User: The target is a protein containing DUF86, from a mine drainage metagenome, possibly just one domain of it.

Target sequence: MTTESERDARRIDDMLDVLRDLREHLRIGWEAFSRDRDTQKIVAYDLMILGEAAGKLSKRTQKANPSIPWDDIVEYRNDLIHEYQRIDLEGTWDFVTQKLPALERRLRRARVAPTRPD

Starting nanobody, numbered sequentially along the chain: DVQLVESGGGLVQPGGSLRLSCAASESDLSDYVVAWYRQGPGEQRELVAVILSDGNAFYADSVKGRFTISRDNAKNMVYLLMSNLRPEDTAVYYCNRHRSSPWGQGTQVTVSS

Modelled complex:
């Protein structure tokens, strides 16, 4: 549907914007990140936003892009909500630095080929 | 592009309260993460509070326990209730759909005796 396809495209754009923000905040490196509570909170907020957008994508769009770990992204958001006051800094750093480049590439691919039935 | 409009700012004494409002003119906020930011004189814009579409809310350490973000989807509004205000809370406050919308004019909050 045109309306569902438009909402999915906007959510993918929101996810890409979040990934850009995450990359910028992690430029300070692990040492600075581990000492800066404000940056840690911003990164946690961005990951929660990422997971919310992922969870709201239509099932059609998710199934069309099976290389993206949708359930893991949503689950990480749920974990952060539960543990917001005691963020796992190493796990968060590893998730973002190790997963983010591939996720960004895959989301760009999903954006260029919007939802269609398989 | 969603245009969000901030209101409710003003001059208040330390320890006082204000409620800021965030309205969208032409789109439904209920499906979006909405956040409040603030920018003090000569400072960068900083995140203050976030509310997810399901109502879960999160706060910067500097405001936790004093500020409450909420949403009223029937009125298409997001609010920031600020209590026990301090001079360091003086800033222009902005709401935004997670930096994906143009910034509005903001609403000035001034806390002084």
């Amino acid at each position: 549907m045109t309306t569902e396809s438009e909402r999915d495209a906007r959510r993918i754009d929101d996810m890409l914007d979040v990934l850009r923000d995450l990359r910028e905040h992690l430029r300070i490196g692990w040492e600075a990140f581990s000492r800066d509570r404000d940056t840690q909170k911003i990164v946690a907020y961005d990951l929660m936003i990422l997971g919310e957008a992922a969870g709201k994508l239509s099932k059609r769009t998710q199934k069309a892009n099976p290389s993206i770990p949708w359930d893991d992204i949503v689950e990480y958001r749920n974990d952060l909500i539960h543990e917001y006051q005691r963020i796992d800094l190493e796990g968060t750093w590893d998730f973002v630095t190790q997963k983010l480049p591939a996720l960004e590439r895959r989301l760009r691919r999903a954006r260029v080929a919007p939802t269609r039935p398989d | 592009d969603v245009q969000l409009v901030e209101s409710g700012g003003g001059l208040v004494q330390p320890g006082g309260s204000l409620r800021l409002s965030c309205a969208a003119s032409e789109s439904d906020l209920s499906d979006y993460v909405v956040a409040w930011y603030r920018q003090g004189p000569g400072e960068q814009r900083e995140l203050v509070a976030v509310i997810l579409s399901d109502g879960n809310a999160f706060y910067a350490d500097s405001v936790k326990g004093r500020f409450t973000i909420s949403r009223d989807n029937a009125k298409n509004m997001v609010y920031l209730l600020m209590s026990n205000l301090r001079p360091e809370d003086t800033a222009v406050y902005y709401c935004n759909r997670h930096r994906s919308s143009p910034w509005g004019q903001g609403t000035q909050v001034t806390v002084s005796s």

Advisor: Every structure and every effect on binding discussed here is computed, not measured.

User: The first step is D54L, in the binder's CDR2. What happens?

Advisor: The starting design has no reliable docked position, so D54 has no contacts to assign. The mutation underperforms in silico, and the start remains the reference, the best design so far. The variant cannot be placed either, which leaves the cost of losing this charge unexplained.

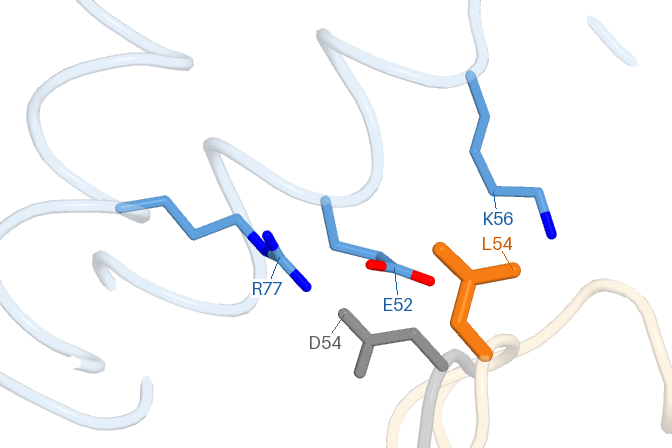
D54L near target E52, K56 and R77, with the old side chain gray, the new one orange and target residues blue. Here and below, any dashes link polar atoms that lie close in one sampled model; the text counts only contacts that most of the models share.

User: What about its neighbor, with S53T?

Advisor: The serine's partners are likewise unknown. The mutation is computed to be neutral and is not kept. Threonine retains the hydroxyl and adds a methyl group, but the docking stays uncertain.

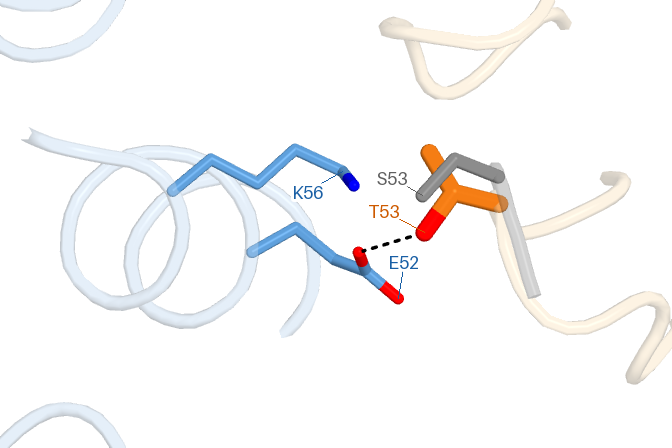
S53T, shown with target E52 and K56.

User: How does S100V fare, in CDR3?

Advisor: S100 has no established contacts, and valine comes out about level by the score. The nanobody still lacks a dependable placement, so this says little about the position. Serine stays.

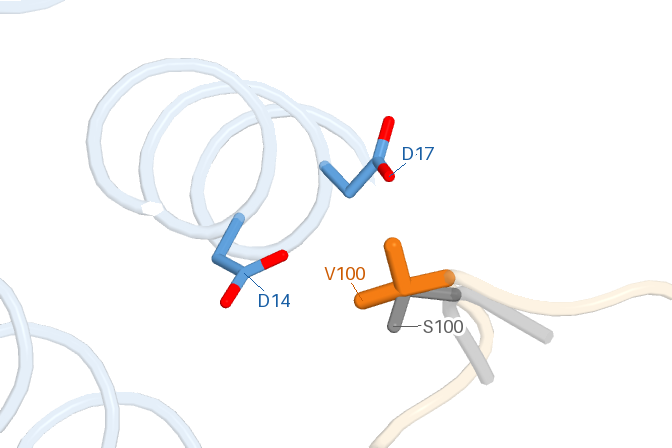
S100V alongside target D14 and D17.

User: And F58L, back in CDR2?

Advisor: Nothing definite can be said about what F58 touches. Leucine performs about the same in silico and is set aside. Swapping the ring for a smaller hydrophobic group does not settle the docking.

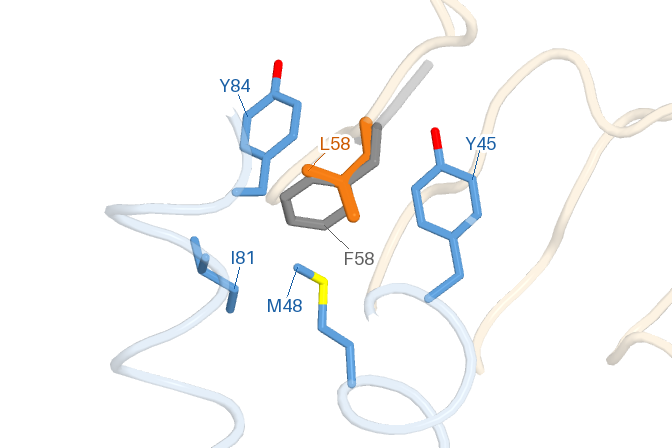
F58L with target Y45, M48, I81 and Y84.

User: What does R99S do in CDR3?

Advisor: R99 has no identifiable partner either. The mutation is computed to be favorable and becomes the reference. The nanobody now takes a defined position, with its S99 just grazing target D21. So light a contact hardly explains the gain; more likely, the long arginine gets in the way of docking.

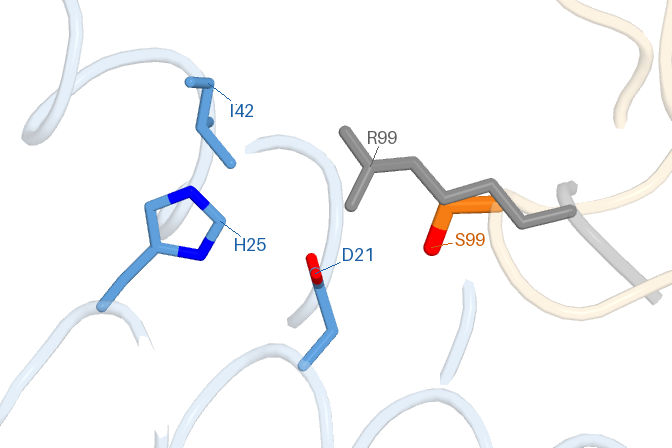
R99S near target D21, H25 and I42.

User: With that carried forward, how does L52Y in CDR2 compare?

Advisor: The binder's L52 rests against target I81. Tyrosine is far inferior by the score, so leucine stays. The variant loses its defined position, perhaps because a large ring with a polar tip cannot fit where leucine makes its hydrophobic contact.

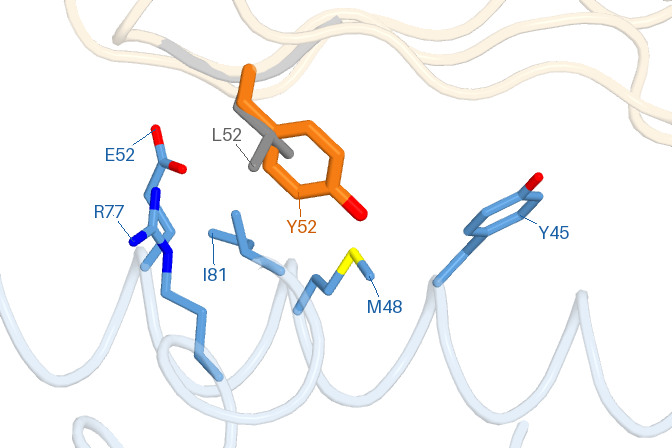
L52Y laid onto the earlier design's pose, with target Y45, M48, E52, R77 and I81.

User: What about tyrosine one position along, S53Y?

Advisor: The binder's S53 hydrogen-bonds to target E52, through both side chain and backbone. The mutation underperforms heavily in silico and is dropped. No credible docking remains. Such close bonding probably leaves little room for a ring. The smaller threonine makes no difference earlier, though in a design that has no settled position to lose.

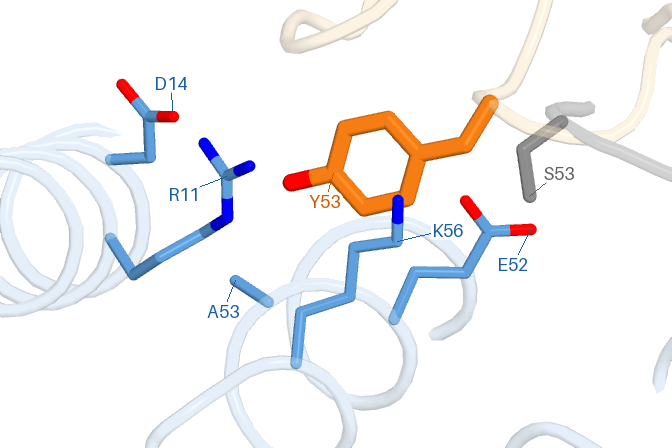
S53Y with target R11, D14, E52, A53 and K56.

User: What comes of D54E?

Advisor: The binder's D54 forms a salt bridge with target R77. Glutamate is about equal by the score, so the reference is unchanged. E54 keeps that bridge. Elsewhere, binder D31 gains a salt bridge with target R11, and binder R97 is no longer close to the like-charged target R10, without net benefit. Given the earlier leucine result, charge seems to matter more here than length.

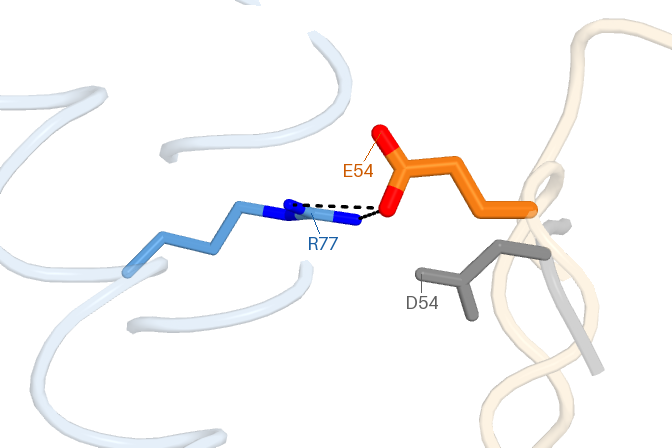
D54E and target R77.

User: How does V33Y do, in CDR1?

Advisor: The binder's V33 sits against target I49 and E52. The mutation is computed to be unfavorable and is not retained. The model can no longer place the nanobody with assurance, suggesting that a compact side chain fits against this helix where tyrosine would crowd it.

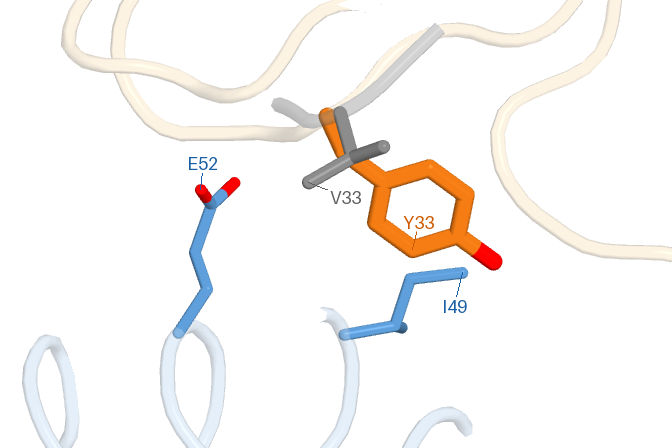
V33Y beside target I49 and E52.

User: And F58V?

Advisor: In the reference, the binder's F58 lies against target Y45, M48 and Y84. Valine outperforms it in silico, giving a new reference. V58 touches target M48, I81 and Y84. Binder A35 also gains contact with target Y45, binder L52 with target R77, and binder D31 forms a salt bridge with target R11. A smaller hydrophobic group plausibly lets the surfaces settle together. Leucine's neutral result comes before any defined docking, so it is not a direct comparison.

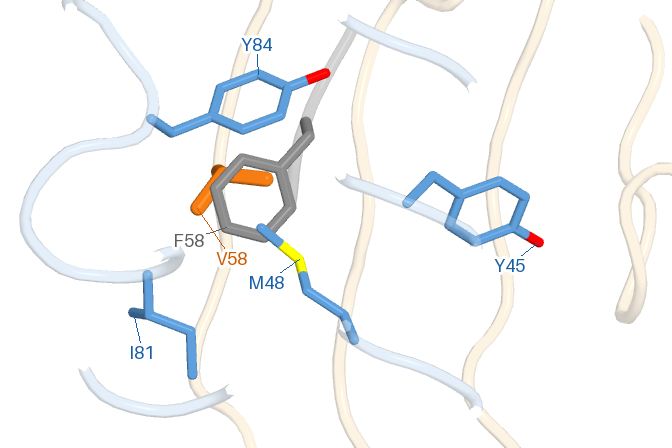
F58V among target Y45, M48, I81 and Y84.

User: What is the effect of D31W in CDR1?

Advisor: The binder's D31 makes salt bridges with target R11 and K56. Tryptophan is superior by the score and is carried forward. W31 lies against target R7, R10 and R11 and hydrogen-bonds to target D14. Binder V33 and H98 gain backbone hydrogen bonds with target Y45, and binder L47 reaches target I42, while H98 loses contact with target I49. Arginines offer flat guanidinium groups and long aliphatic stems, so covering them with a broad ring may be worth more than exposed salt bridges.

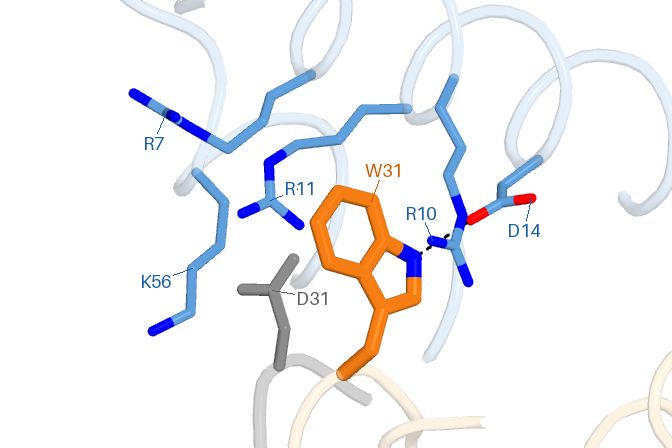
D31W with target R7, R10, R11, D14 and K56.

User: What happens with W31E at the same position?

Advisor: This replaces the binder ring that covers those target arginines and bonds to D14. The mutation is computed to be strongly unfavorable, so tryptophan stays. E31 makes only a salt bridge with target R11. Binder V33 and H98 lose their backbone bonds with target Y45, and H98 its bond to target D21. New contacts from binder L47 to target K41 and binder H98 to target I49 do not compensate. Both acids trail tryptophan, suggesting that this patch rewards coverage over opposite charge.

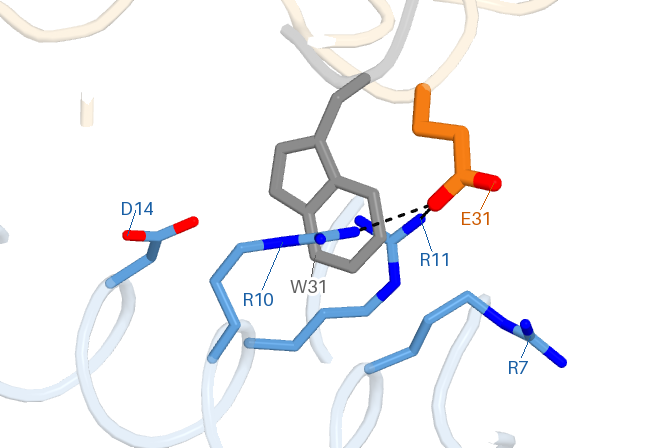
W31E with target R7, R10, R11 and D14.

User: How about H98N in CDR3?

Advisor: The binder's H98 touches target D17 and D21, hydrogen-bonds to D21, and has a backbone bond with target Y45. Asparagine outperforms it in silico and joins the reference. N98 keeps only the bond with Y45, while binder D61, in the framework, gains a salt bridge with target R37. The local contacts do not explain the gain, though a smaller residue may allow a helpful shift of the whole nanobody.

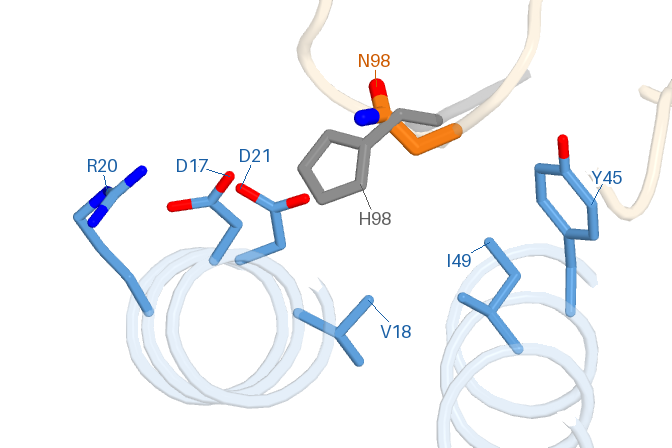
H98N near target D17, V18, R20, D21, Y45 and I49.

User: What does Y32L do in CDR1?

Advisor: The binder's Y32 hydrogen-bonds to target R10. By the score, leucine is much inferior and is discarded. The docking becomes uncertain. Leucine cannot make a side-chain hydrogen bond, and it also lacks a ring that may support the loop; this mutation does not separate the two effects.

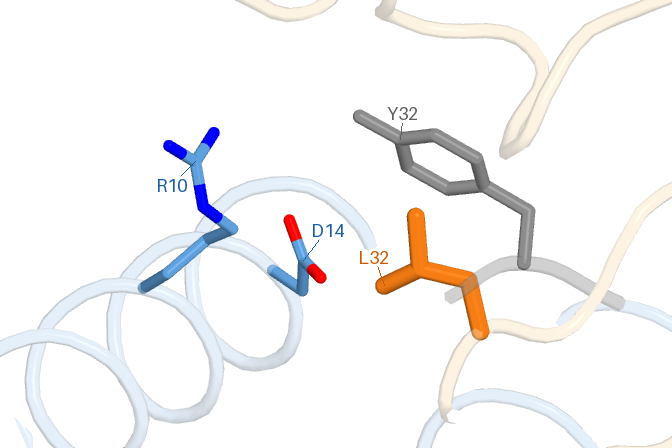
Y32L with target R10 and D14.

User: And V58F, which restores the original residue?

Advisor: The binder's V58 nestles against target M48, I81 and Y84. The reversal underperforms by a wide margin in silico, and valine remains. The variant has no trustworthy placement, although phenylalanine does fit an earlier docked design. The mutations at 31 and 98 may have drawn the interface into an arrangement with less room for the ring.

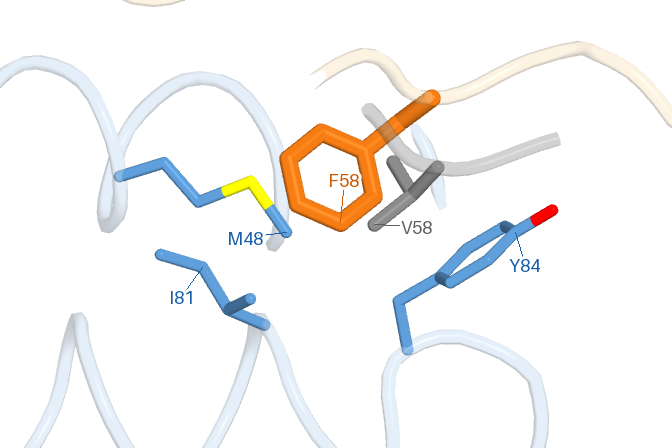
V58F among target M48, I81 and Y84.

User: What about S99H in CDR3?

Advisor: The binder's S99 now hydrogen-bonds to target D46. Histidine is computed to be highly unfavorable and is not adopted. H99 keeps the D46 bond, touches target D21, Y45 and I49, and makes a backbone bond with Y45. Binder N98 gains a bond to target D14 and contact with target I49. However, binder W31 loses its bond to D14, binder V33 and N96 lose their backbone bonds with Y45, and binder R97 comes close to the like-charged target R10. As with arginine, extra bulk here seems to disturb the surrounding fit.

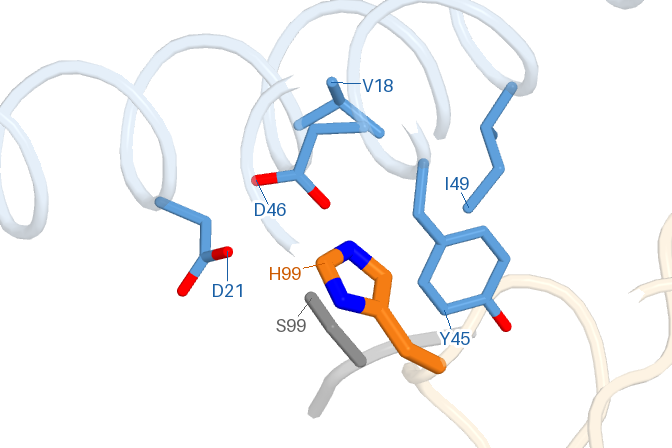
S99H with target V18, D21, Y45, D46 and I49, the old binder laid onto the new pose.

User: Which design is best overall?

Advisor: The one carrying R99S, F58V, D31W and H98N. It far outperforms the start in silico, and its interface is predicted with confidence.

Final sequence: DVQLVESGGGLVQPGGSLRLSCAASESDLSWYVVAWYRQGPGEQRELVAVILSDGNAVYADSVKGRFTISRDNAKNMVYLLMSNLRPEDTAVYYCNRNSSSPWGQGTQVTVSS

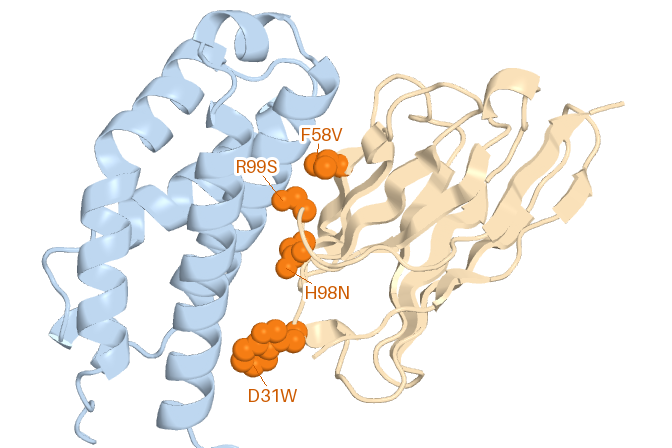
The final complex, with the target pale blue, the binder pale orange and side chains that differ from the start as orange spheres.

User: So what does this target want from a binder?

Advisor: The predictions favor a close fit around target Y45. Binder V33, A35, L47 and V50 lie against it, while V33, N96, R97 and N98 make backbone hydrogen bonds with it. Small polar residues are preferred at binder 98 and 99, with S99 bonding to target D46 and the adjacent S100 to target D21.

At the target's arginine patch, R7, R10 and R11, they favor tryptophan at binder 31, which also bonds to target D14, and tyrosine at 32. Around target M48, I81 and Y84, they favor modest hydrophobic side chains: leucine at binder 52 and valine at 58. Binder 53 suits a small hydroxyl group for target E52 and K56, and binder 54 suits either acid for target R77. The framework salt bridge from binder D61 to target R37 is also present, though no step tests it.

The predictions disfavor tyrosine at binder 33, 52 or 53, phenylalanine at 58, arginine or histidine at 99, leucine at 32 or 54, and an acid in place of W31. Added bulk pays off in the models only at position 31, against the target's arginines.